# Designing a minibinder against sigma-24

The target is RNA polymerase subunit sigma-24 from Cytophagaceae, or possibly one domain of it.

Target sequence: MARLTSRNAHDDLLLWTQFLEGSVTAWGTLLDAHYHILFNYGLRFGIDRERSHDCVHDLFLDLWDGRQRLNATLDNVSFYLLRAFRNKLIREKQHERTHQELNEITTEHLQETPAEDWLISEETIRYNGLRLKGLLTTLPARQQEAIYLKFYANLSNKQVAELMHLQQQSVANLLHTALQRLRSLWGISSGLALWAIALRWWLS

Starting binder: GKSLEEQMAENIDLMFEFQRYPEVAEIVKEDLGESADEIDDILEKENPDPKEYEKAVRKGMRKFNKHLPEMLKVMKELNQ

Co-folded model of the target and the binder:
């Protein structure tokens, strides 16, 4: 099974332990190692680039400030970080709605094209990214989130369901609907990619 | 005749049906797992070759279709 953020889980656990013991170097290494997967997840969740960047750094500042209260024994550091990050994204999304309401008067005169796609990091676009970049942005946010968590963050079906607060069958339904939506938008080469994605999902 | 796109769509729909029955996946786990790994390896290259990718996916589809009668039989038996 291929992973977009190939990392030895043992190395993450070692860094986590060192971080809790006060190592600024380990804390910085964890941030660097997880930055792109978290940042791009924010984009798929629906937060703009600047806010996603700020949320990643805010998360790691919060982790540092609260490190004495954190559990030293984690099964999966990446899953913990994604879960904590999702909680921040929910709060930021609420603030974004407030800011959008304040800016409604000016939106009639703004024609903004998104500057970048959610597949910005070279590391995060290799897995299943051959022809999917741009097209995934056409999906509803919940479908984009499910695909990202499953195939780019490399979470198990159970982990995706837990993080999104869904039953596993609901995750399967979201993924199925997303893949069918993409099929209706693509030609033959895109269908090959969708088949490969579905196969990996089924067997994982 | 059945187009490649129709065949891919039917396979995808079947995979979503089959995920409800872990016994079905066990039939093909090694054979199709090798296909999934081969496809992933191609995508991890710095400059993936589209023709190599297409060839690997079509090979996986042939394996899927080869196993399909047995997978359907097992699924039908589990529904009884």
């Amino acid at each position: 099974m291929a992973r977009l953020t190939s990392r030895n889980a043992h190395d993450d656990l070692l860094l986590w332990t060192q971080f809790l013991e006060g190592s600024v170097t380990a804390w910085g290494t964890l941030l660097d190692a997880h930055y792109h997967i978290l940042f791009n997840y924010g984009l798929r969740f629906g937060i703009d680039r600047e806010r996603s960047h700020d949320c990643v750094h805010d998360l790691f500042l919060d982790l540092w400030d609260g490190r004495q209260r954190l559990n030293a024994t984690l099964d999966n550091v990446s899953f913990y970080l994604l879960r904590a990050f999702r909680n921040k994204l929910i709060r930021e999304k609420q603030h974004e709605r407030t800011h959008q309401e304040l800016n409604e008067i000016t939106t009639e005169h703004l024609q903004e094209t998104p500057a970048e796609d959610w597949l910005i990091s070279e590391e995060t676009i290799r897995y299943n990214g051959l022809r999917l970049k741009g097209l995934l942005t056409t999906l509803p946010a919940r479908q984009q989130e499910a695909i990202y968590l499953k195939f780019y963050a490399n979470l198990s079906n159970k982990q995706v369901a837990e993080l999104m607060h869904l039953q596993q069958q609901s995750v399967a339904n979201l993924l199925h609907t997303a893949l069918q939506r993409l099929r209706s938008l693509w030609g033959i080469s895109s269908g090959l990619a969708l088949w490969a994605i579905a196969l990996r999902w089924w067997l994982s | 005749g059945k187009s490649l796109e129709e065949q891919m769509a039917e396979n995808i729909d079947l995979m979503f049906e089959f995920q409800r029955y872990p016994e079905v996946a066990e039939i093909v786990k090694e054979d199709l797992g090798e296909s999934a790994d081969e496809i992933d390896d191609i995508l991890e290259k710095e400059n993936p070759d589209p023709k190599e990718y297409e060839k690997a996916v079509r090979k996986g589809m042939r394996k899927f279709n080869k196993h399909l009668p047995e997978m359907l039989k097992v699924m039908k038996e589990l529904n009884q």

Every structure and outcome here is computed, and none has been measured.

## Helices 1 and 2 against the target's tryptophans

Q: The starting binder is the template, the best design so far. Its Ala25 touches target Trp202, and its Asp37 forms a salt bridge with target Arg200. What does A25F/D37E do?

A: Computed binding goes down. The variant has no reliable placement, so contacts cannot show whether the bulky ring or the longer acid is responsible.

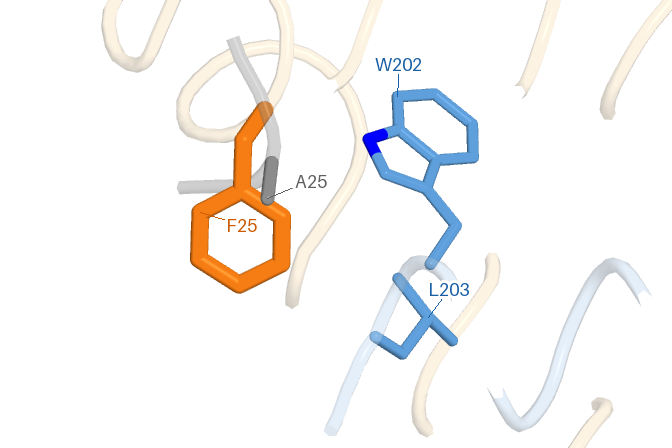
A25F near target Trp202 and Leu203, with the old side chain gray, the new one orange and target residues blue. The close-ups each come from a single predicted structure, whose polar contacts are dashed; the text goes by what most predictions agree on, which may be fewer bonds.

Q: In helix 1, binder Asn11 hydrogen-bonds to target Trp195, while Met15 lies against target Trp195, Ala198, Leu199 and Trp202. How does N11V/M15L fare?

A: It is disfavored by the calculation, and its position is uncertain. Valine cannot make that hydrogen bond, and branched leucine may fit less well than flexible methionine.

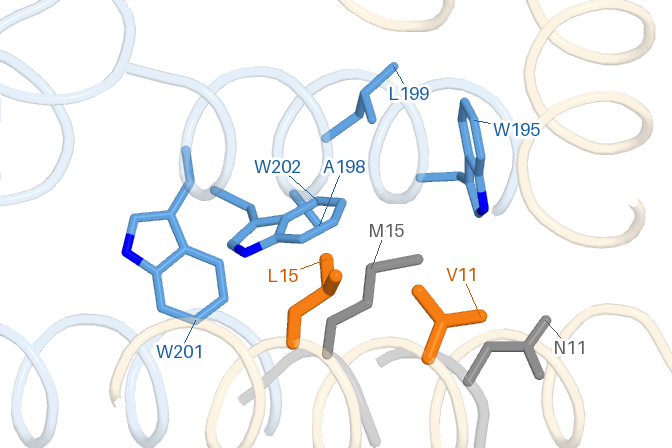
N11V/M15L beside target Trp195, Leu199 and Trp202.

Q: Binder Glu5 touches target Ile188, Asp13 hydrogen-bonds to target His176 and Gln180, and Ala36 contacts target Leu199 and Arg200. What about E5N/D13I/A36D?

A: Predicted binding is essentially unchanged, and the template stays. The binder shifts: Asn5 meets target Arg183 and Trp186, Ile13 finds target Leu136, Ile147, Phe151 and Leu182, and Asp36 pairs with target Arg200. These gains may merely offset lost contacts, including some of binder Phe16's.

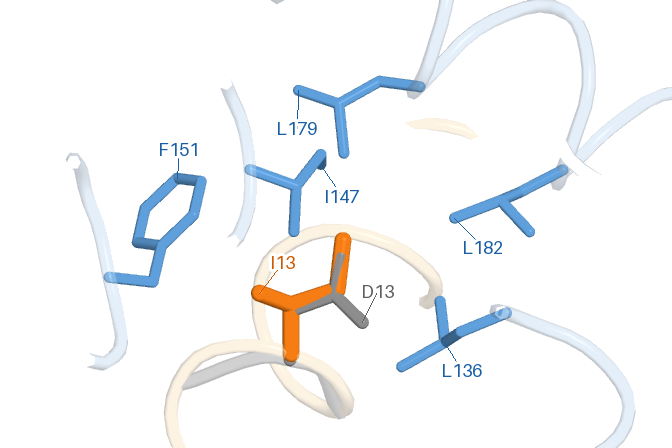
D13I with target Leu136, Ile147, Phe151 and Leu182, the old binder overlaid on the new pose.

Q: Next to Met15 and its hydrophobic patch, binder Phe16 touches target Leu175, His176, Leu179 and Trp201. Does M15F/F16L help?

A: Predicted affinity decreases, with no trustworthy pose. A rigid ring may crowd position 15, though the two substitutions cannot be separated.

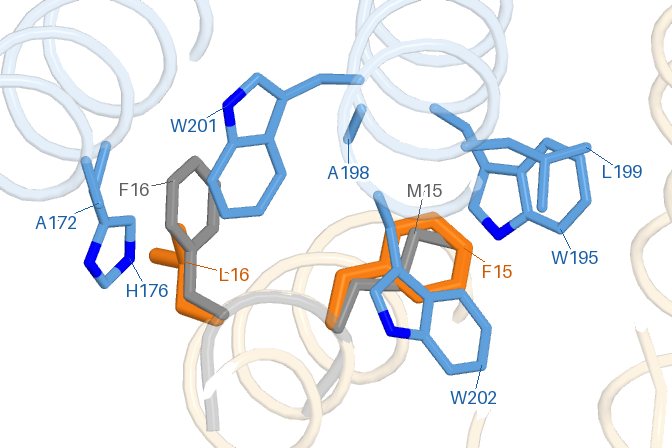
M15F/F16L overlaid on the template's pose, near target His176, Trp195, Trp201 and Trp202.

## Contacts spread over the three helices

Q: Binder Met8 rests on target Gly191, Leu192 and Trp195, and Gln19 contacts target Gln169 and Trp201. In helix 3, Tyr53 only grazes target Leu192, Ala193 and Ala196. What follows from M8A/Q19R/Y53L?

A: Predicted binding is greatly improved, and this variant becomes the template. The binder repositions, with Ala8 on target Trp195 and Leu53 on target Trp186 and Ile188. Arg19 lies against target His36, Ile37 and Tyr152, hydrogen-bonding to the Tyr152 backbone, and binder Glu5 gains a hydrogen bond to target Ser189. Smaller side chains at 8 and 53 may permit this seating while arginine secures it.

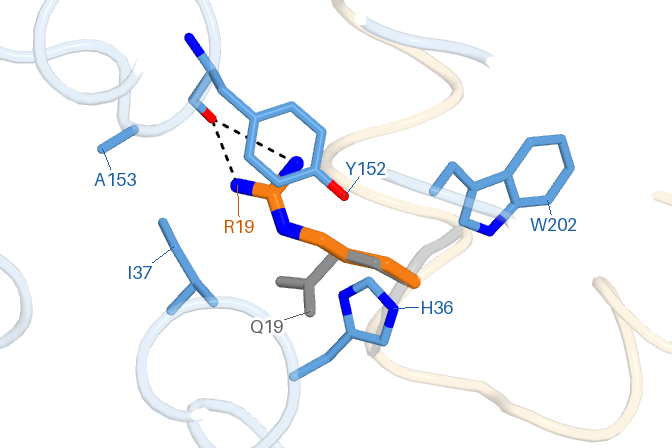
Q19R with target His36, Ile37 and Tyr152, the old binder overlaid on the new pose.

Q: In helix 2, binder Ser35 just brushes target Leu199. Ala36 touches the same leucine, and its backbone hydrogen-bonds to target Arg200. Is S35D/A36F an improvement?

A: Computed binding goes down sharply. Asp35 finds no lasting partner, while Phe36 reaches target Leu4, Leu199, Arg200 and Leu203. The binder moves, losing its Asp37 salt bridge and its Glu5 bond to target Ser189, so the ring may act as a wedge.

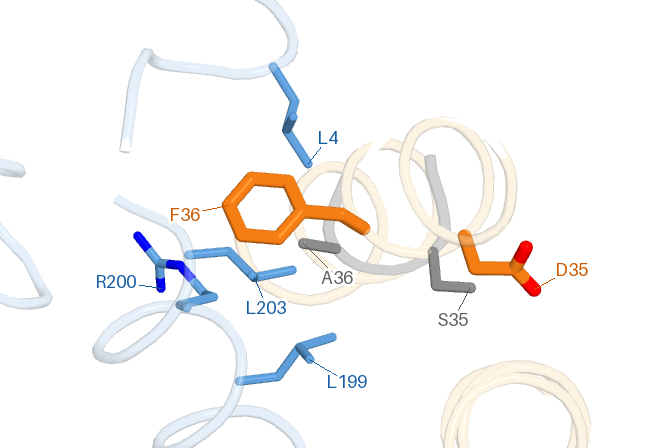
S35D/A36F with target Leu4, Leu199, Arg200 and Leu203, the old binder overlaid on the new pose.

Q: Binder Ala36 sits by target Leu199 and Arg200, Glu44 by target Lys133, and Phe64 by target Trp202. What does A36G/E44I/F64E bring?

A: It is predicted to be very harmful, and no dependable pose emerges. Glycine may loosen helix 2, isoleucine removes a charge near lysine, and glutamate replaces aromatic packing with a charge. Any of these could contribute.

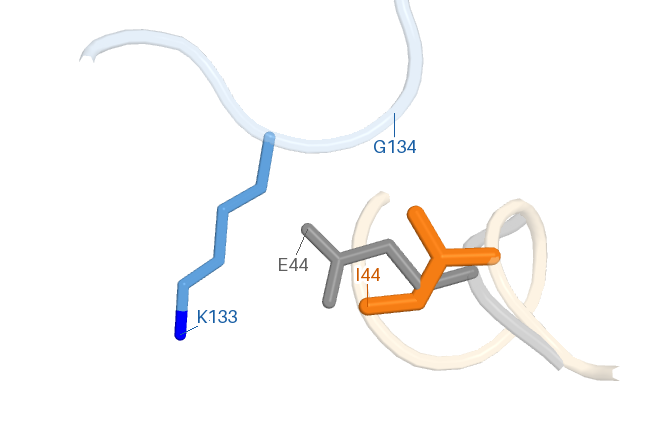
E44I overlaid on the template's pose, near target Lys133 and Gly134.

Q: Binder Ile12 nestles against target Leu194, Trp195 and Ala198, while Ser35 hardly reaches target Leu199. How about I12L/S35Y?

A: The calculation strongly disfavors it. In a shifted pose, Leu12 touches target Phe151 and Ala198 but leaves Leu194 and Trp195, and Tyr35 has no stable contact. Isoleucine's shape may matter, although both variants that replace Ser35 lose, so that position could share the blame.

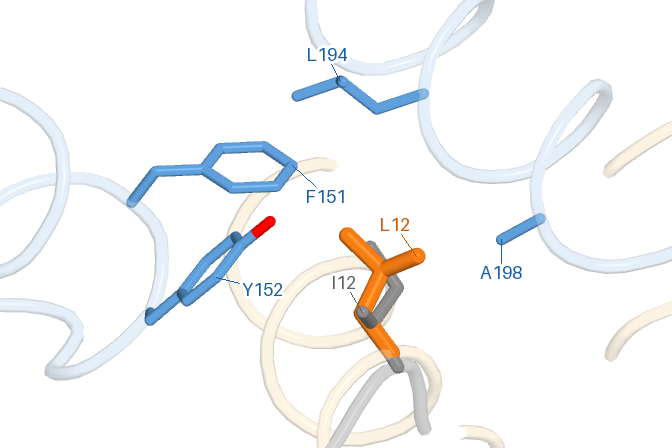
I12L with target Phe151, Leu194 and Ala198, the old binder overlaid on the new pose.

## Helix 1 and the start of helix 2

Q: Binder Glu17 forms a salt bridge with target Arg7, and Ala25 touches target Trp202. What happens with E17K/A25L?

A: Predicted affinity increases, and the template now carries both substitutions. Lys17 has no persistent target contact, while Leu25 stays on Trp202. Leucine may cover the ring better than alanine does, but the contacts do not clearly explain the gain.

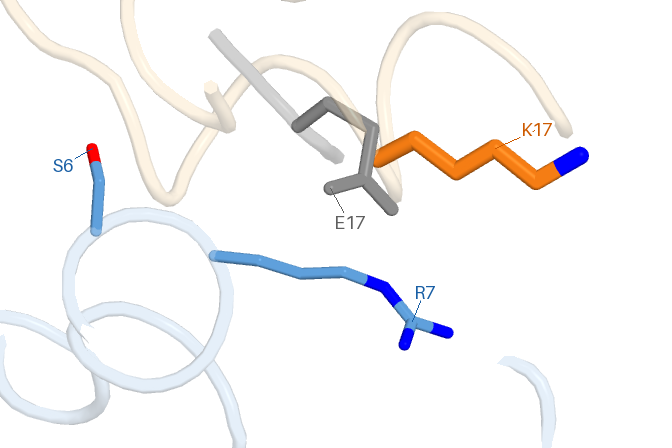
E17K near target Ser6 and Arg7.

Q: Binder Asn11 packs against target Trp195 and hydrogen-bonds to it. Phe16 now lies on target Ile37, Tyr152, Ala153 and Asn154. What does N11Q/F16L do?

A: Computed binding goes up substantially, making this the template. Gln11 keeps the hydrogen bond, Leu16 retains target Tyr152 and Asn154, and binder Leu25 also reaches target Leu203. The pair may let helix 1 settle more comfortably. F16L also appears in an earlier losing variant, but with a different partner substitution and a different template pose.

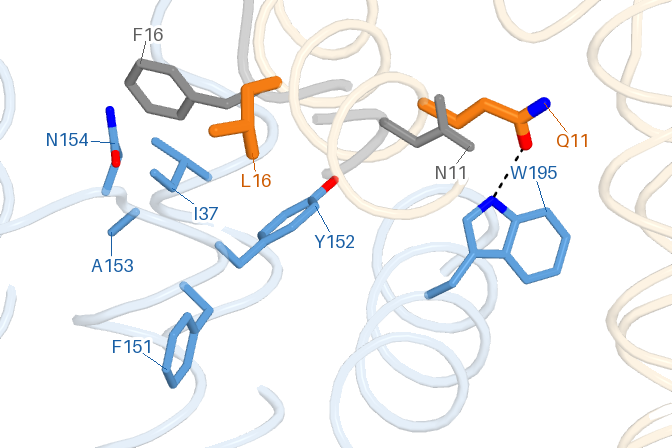
N11Q/F16L with target Tyr152, Asn154 and Trp195.

## Helix 3 and the start of helix 1

Q: Binder Glu54 rests against target Leu192, and Met61 against target Trp195. How does E54R/M61Y compare?

A: Predicted binding is much reduced, and the binder cannot be placed with confidence. Tyrosine may be too bulky beside Trp195, or the charge reversal may be unwelcome.

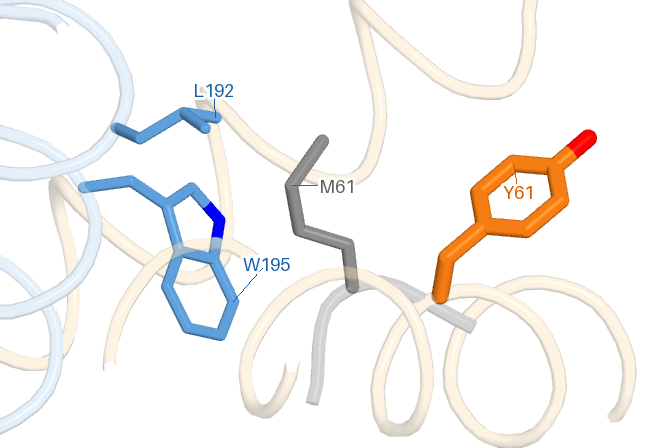
M61Y overlaid on the template's pose, near target Leu192 and Trp195.

Q: Binder Leu4 touches target Leu192, while Leu53 covers target Trp186 and Ile188. What comes of L4R/L53E?

A: Predicted affinity decreases steeply. Arg4 holds no consistent contact, and Glu53 only skims target Arg131. The binder shifts, and its Leu16 leaves target Tyr152 and Asn154. Charges probably suit these hydrophobic spots poorly.

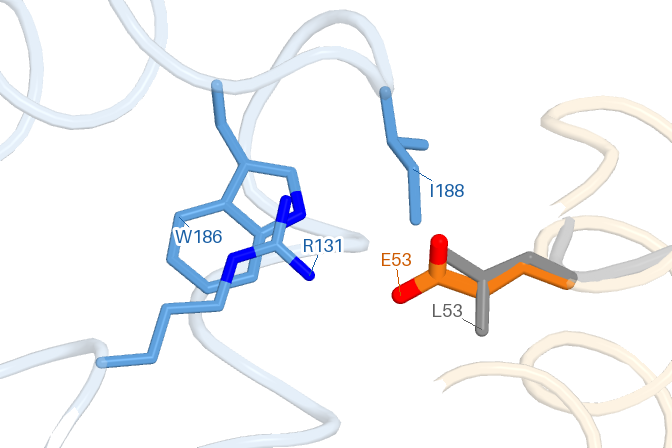
L53E with target Arg131, Trp186 and Ile188, the old binder overlaid on the new pose.

## The binder's loop and the helical faces

Q: In the loop after helix 1, binder Tyr21 lies on target Arg7 and hydrogen-bonds to the backbone of target Asn8. Binder Asp40 pairs with target Arg200. Is Y21I/D40E useful?

A: It is heavily disfavored by the calculation, leaving the pose unresolved. Isoleucine lacks tyrosine's ring and hydroxyl, and a longer acid may misalign the salt bridge.

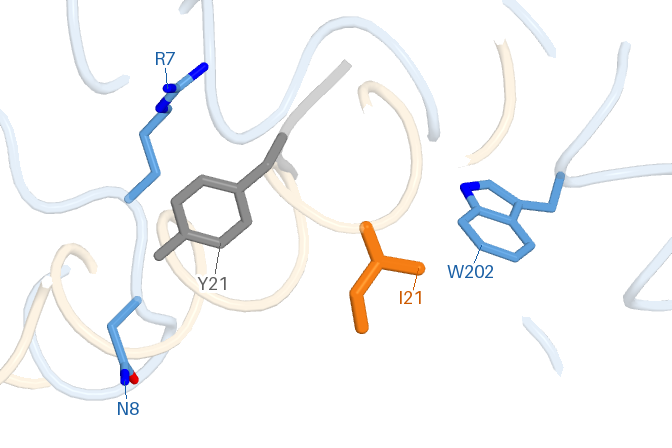
Y21I overlaid on the template's pose, near target Arg7, Asn8 and Trp202.

Q: Binder Leu16 contacts target Tyr152 and Asn154, and Tyr21 contacts target Arg7 and Asn8. What about L16P/Y21F?

A: Computed binding goes down a long way, with no convincing pose. Proline tends to break helices. Both replacements of Tyr21 also remove its hydroxyl, which may matter, though neither is tested alone.

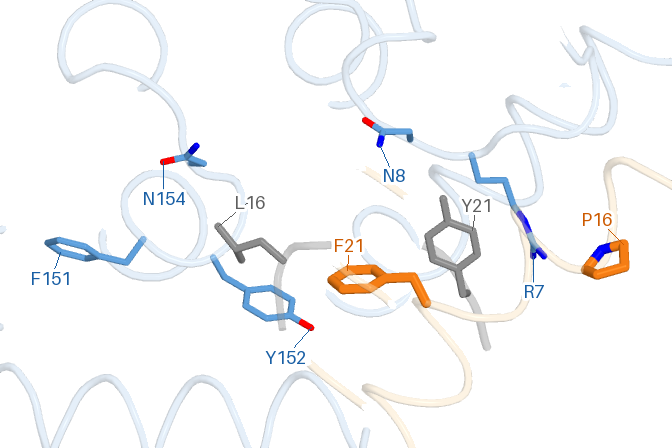
L16P/Y21F overlaid on the template's pose, near target Arg7, Asn8, Tyr152 and Asn154.

Q: Binder Met15 spans target Trp195, Ala198, Leu199 and Trp202, while Val57 touches target Leu192 and Trp195. How does M15I/V57M turn out?

A: The pair is predicted to be severely harmful, and its placement is unreliable. Like leucine and phenylalanine, isoleucine may lack the slender flexibility that suits position 15. Methionine could also overfill position 57.

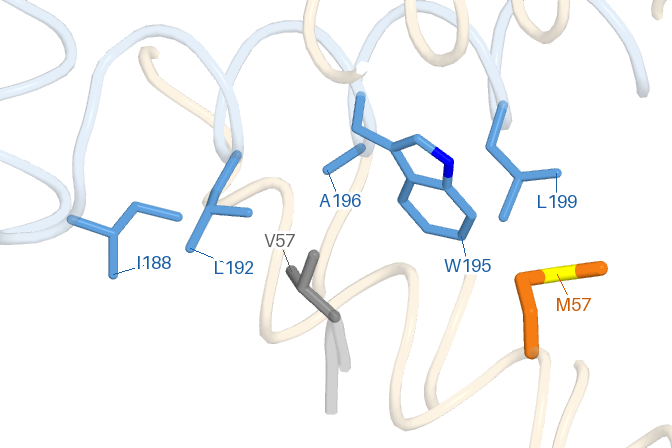
V57M overlaid on the template's pose, near target Leu192, Trp195 and Leu199.

## What the target asks of a binder

The best design carries M8A/N11Q/F16L/E17K/Q19R/A25L/Y53L. It has a confidently modelled interface and far better predicted binding than the start.

Final binder: GKSLEEQAAEQIDLMLKFRRYPEVLEIVKEDLGESADEIDDILEKENPDPKELEKAVRKGMRKFNKHLPEMLKVMKELNQ

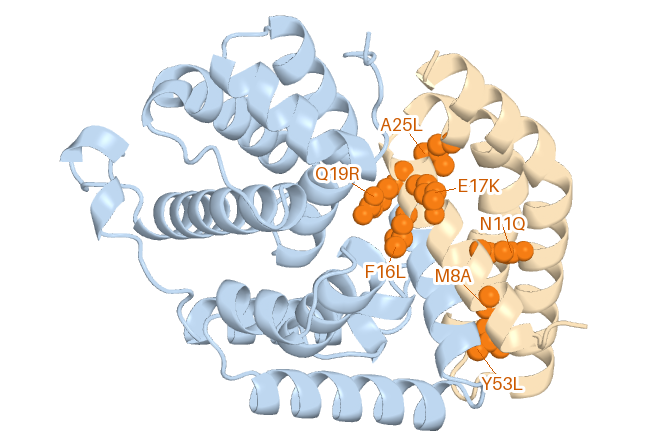
The final complex, with the target pale blue, the binder pale orange and side chains that differ from the start as orange spheres.

The predictions favor well-fitted hydrophobic cover for the target helix bearing Leu192, Trp195, Leu199 and Trp202. The binder supplies it through Leu4, Ile12, Met15, Leu25, Val57, Met61 and Phe64, with small alanines at 8 and 36. Binder Leu53 extends the cover to target Trp186 and Ile188, and Leu16 to target Tyr152.

Around this core, they favor polar partners: binder Gln11 for target Trp195, Glu5 for target Ser189, Arg19 for the target Tyr152 backbone, Tyr21 for target Arg7 and Asn8, and Asp37 and Asp40 for target Arg200.

They disfavor variants that put charges at hydrophobic binder positions 4, 53 and 64, rings at 36 or 61, proline in helix 1, or another residue in place of Met15 or Tyr21. Because every variant combines substitutions, each preference for a single position remains an inference.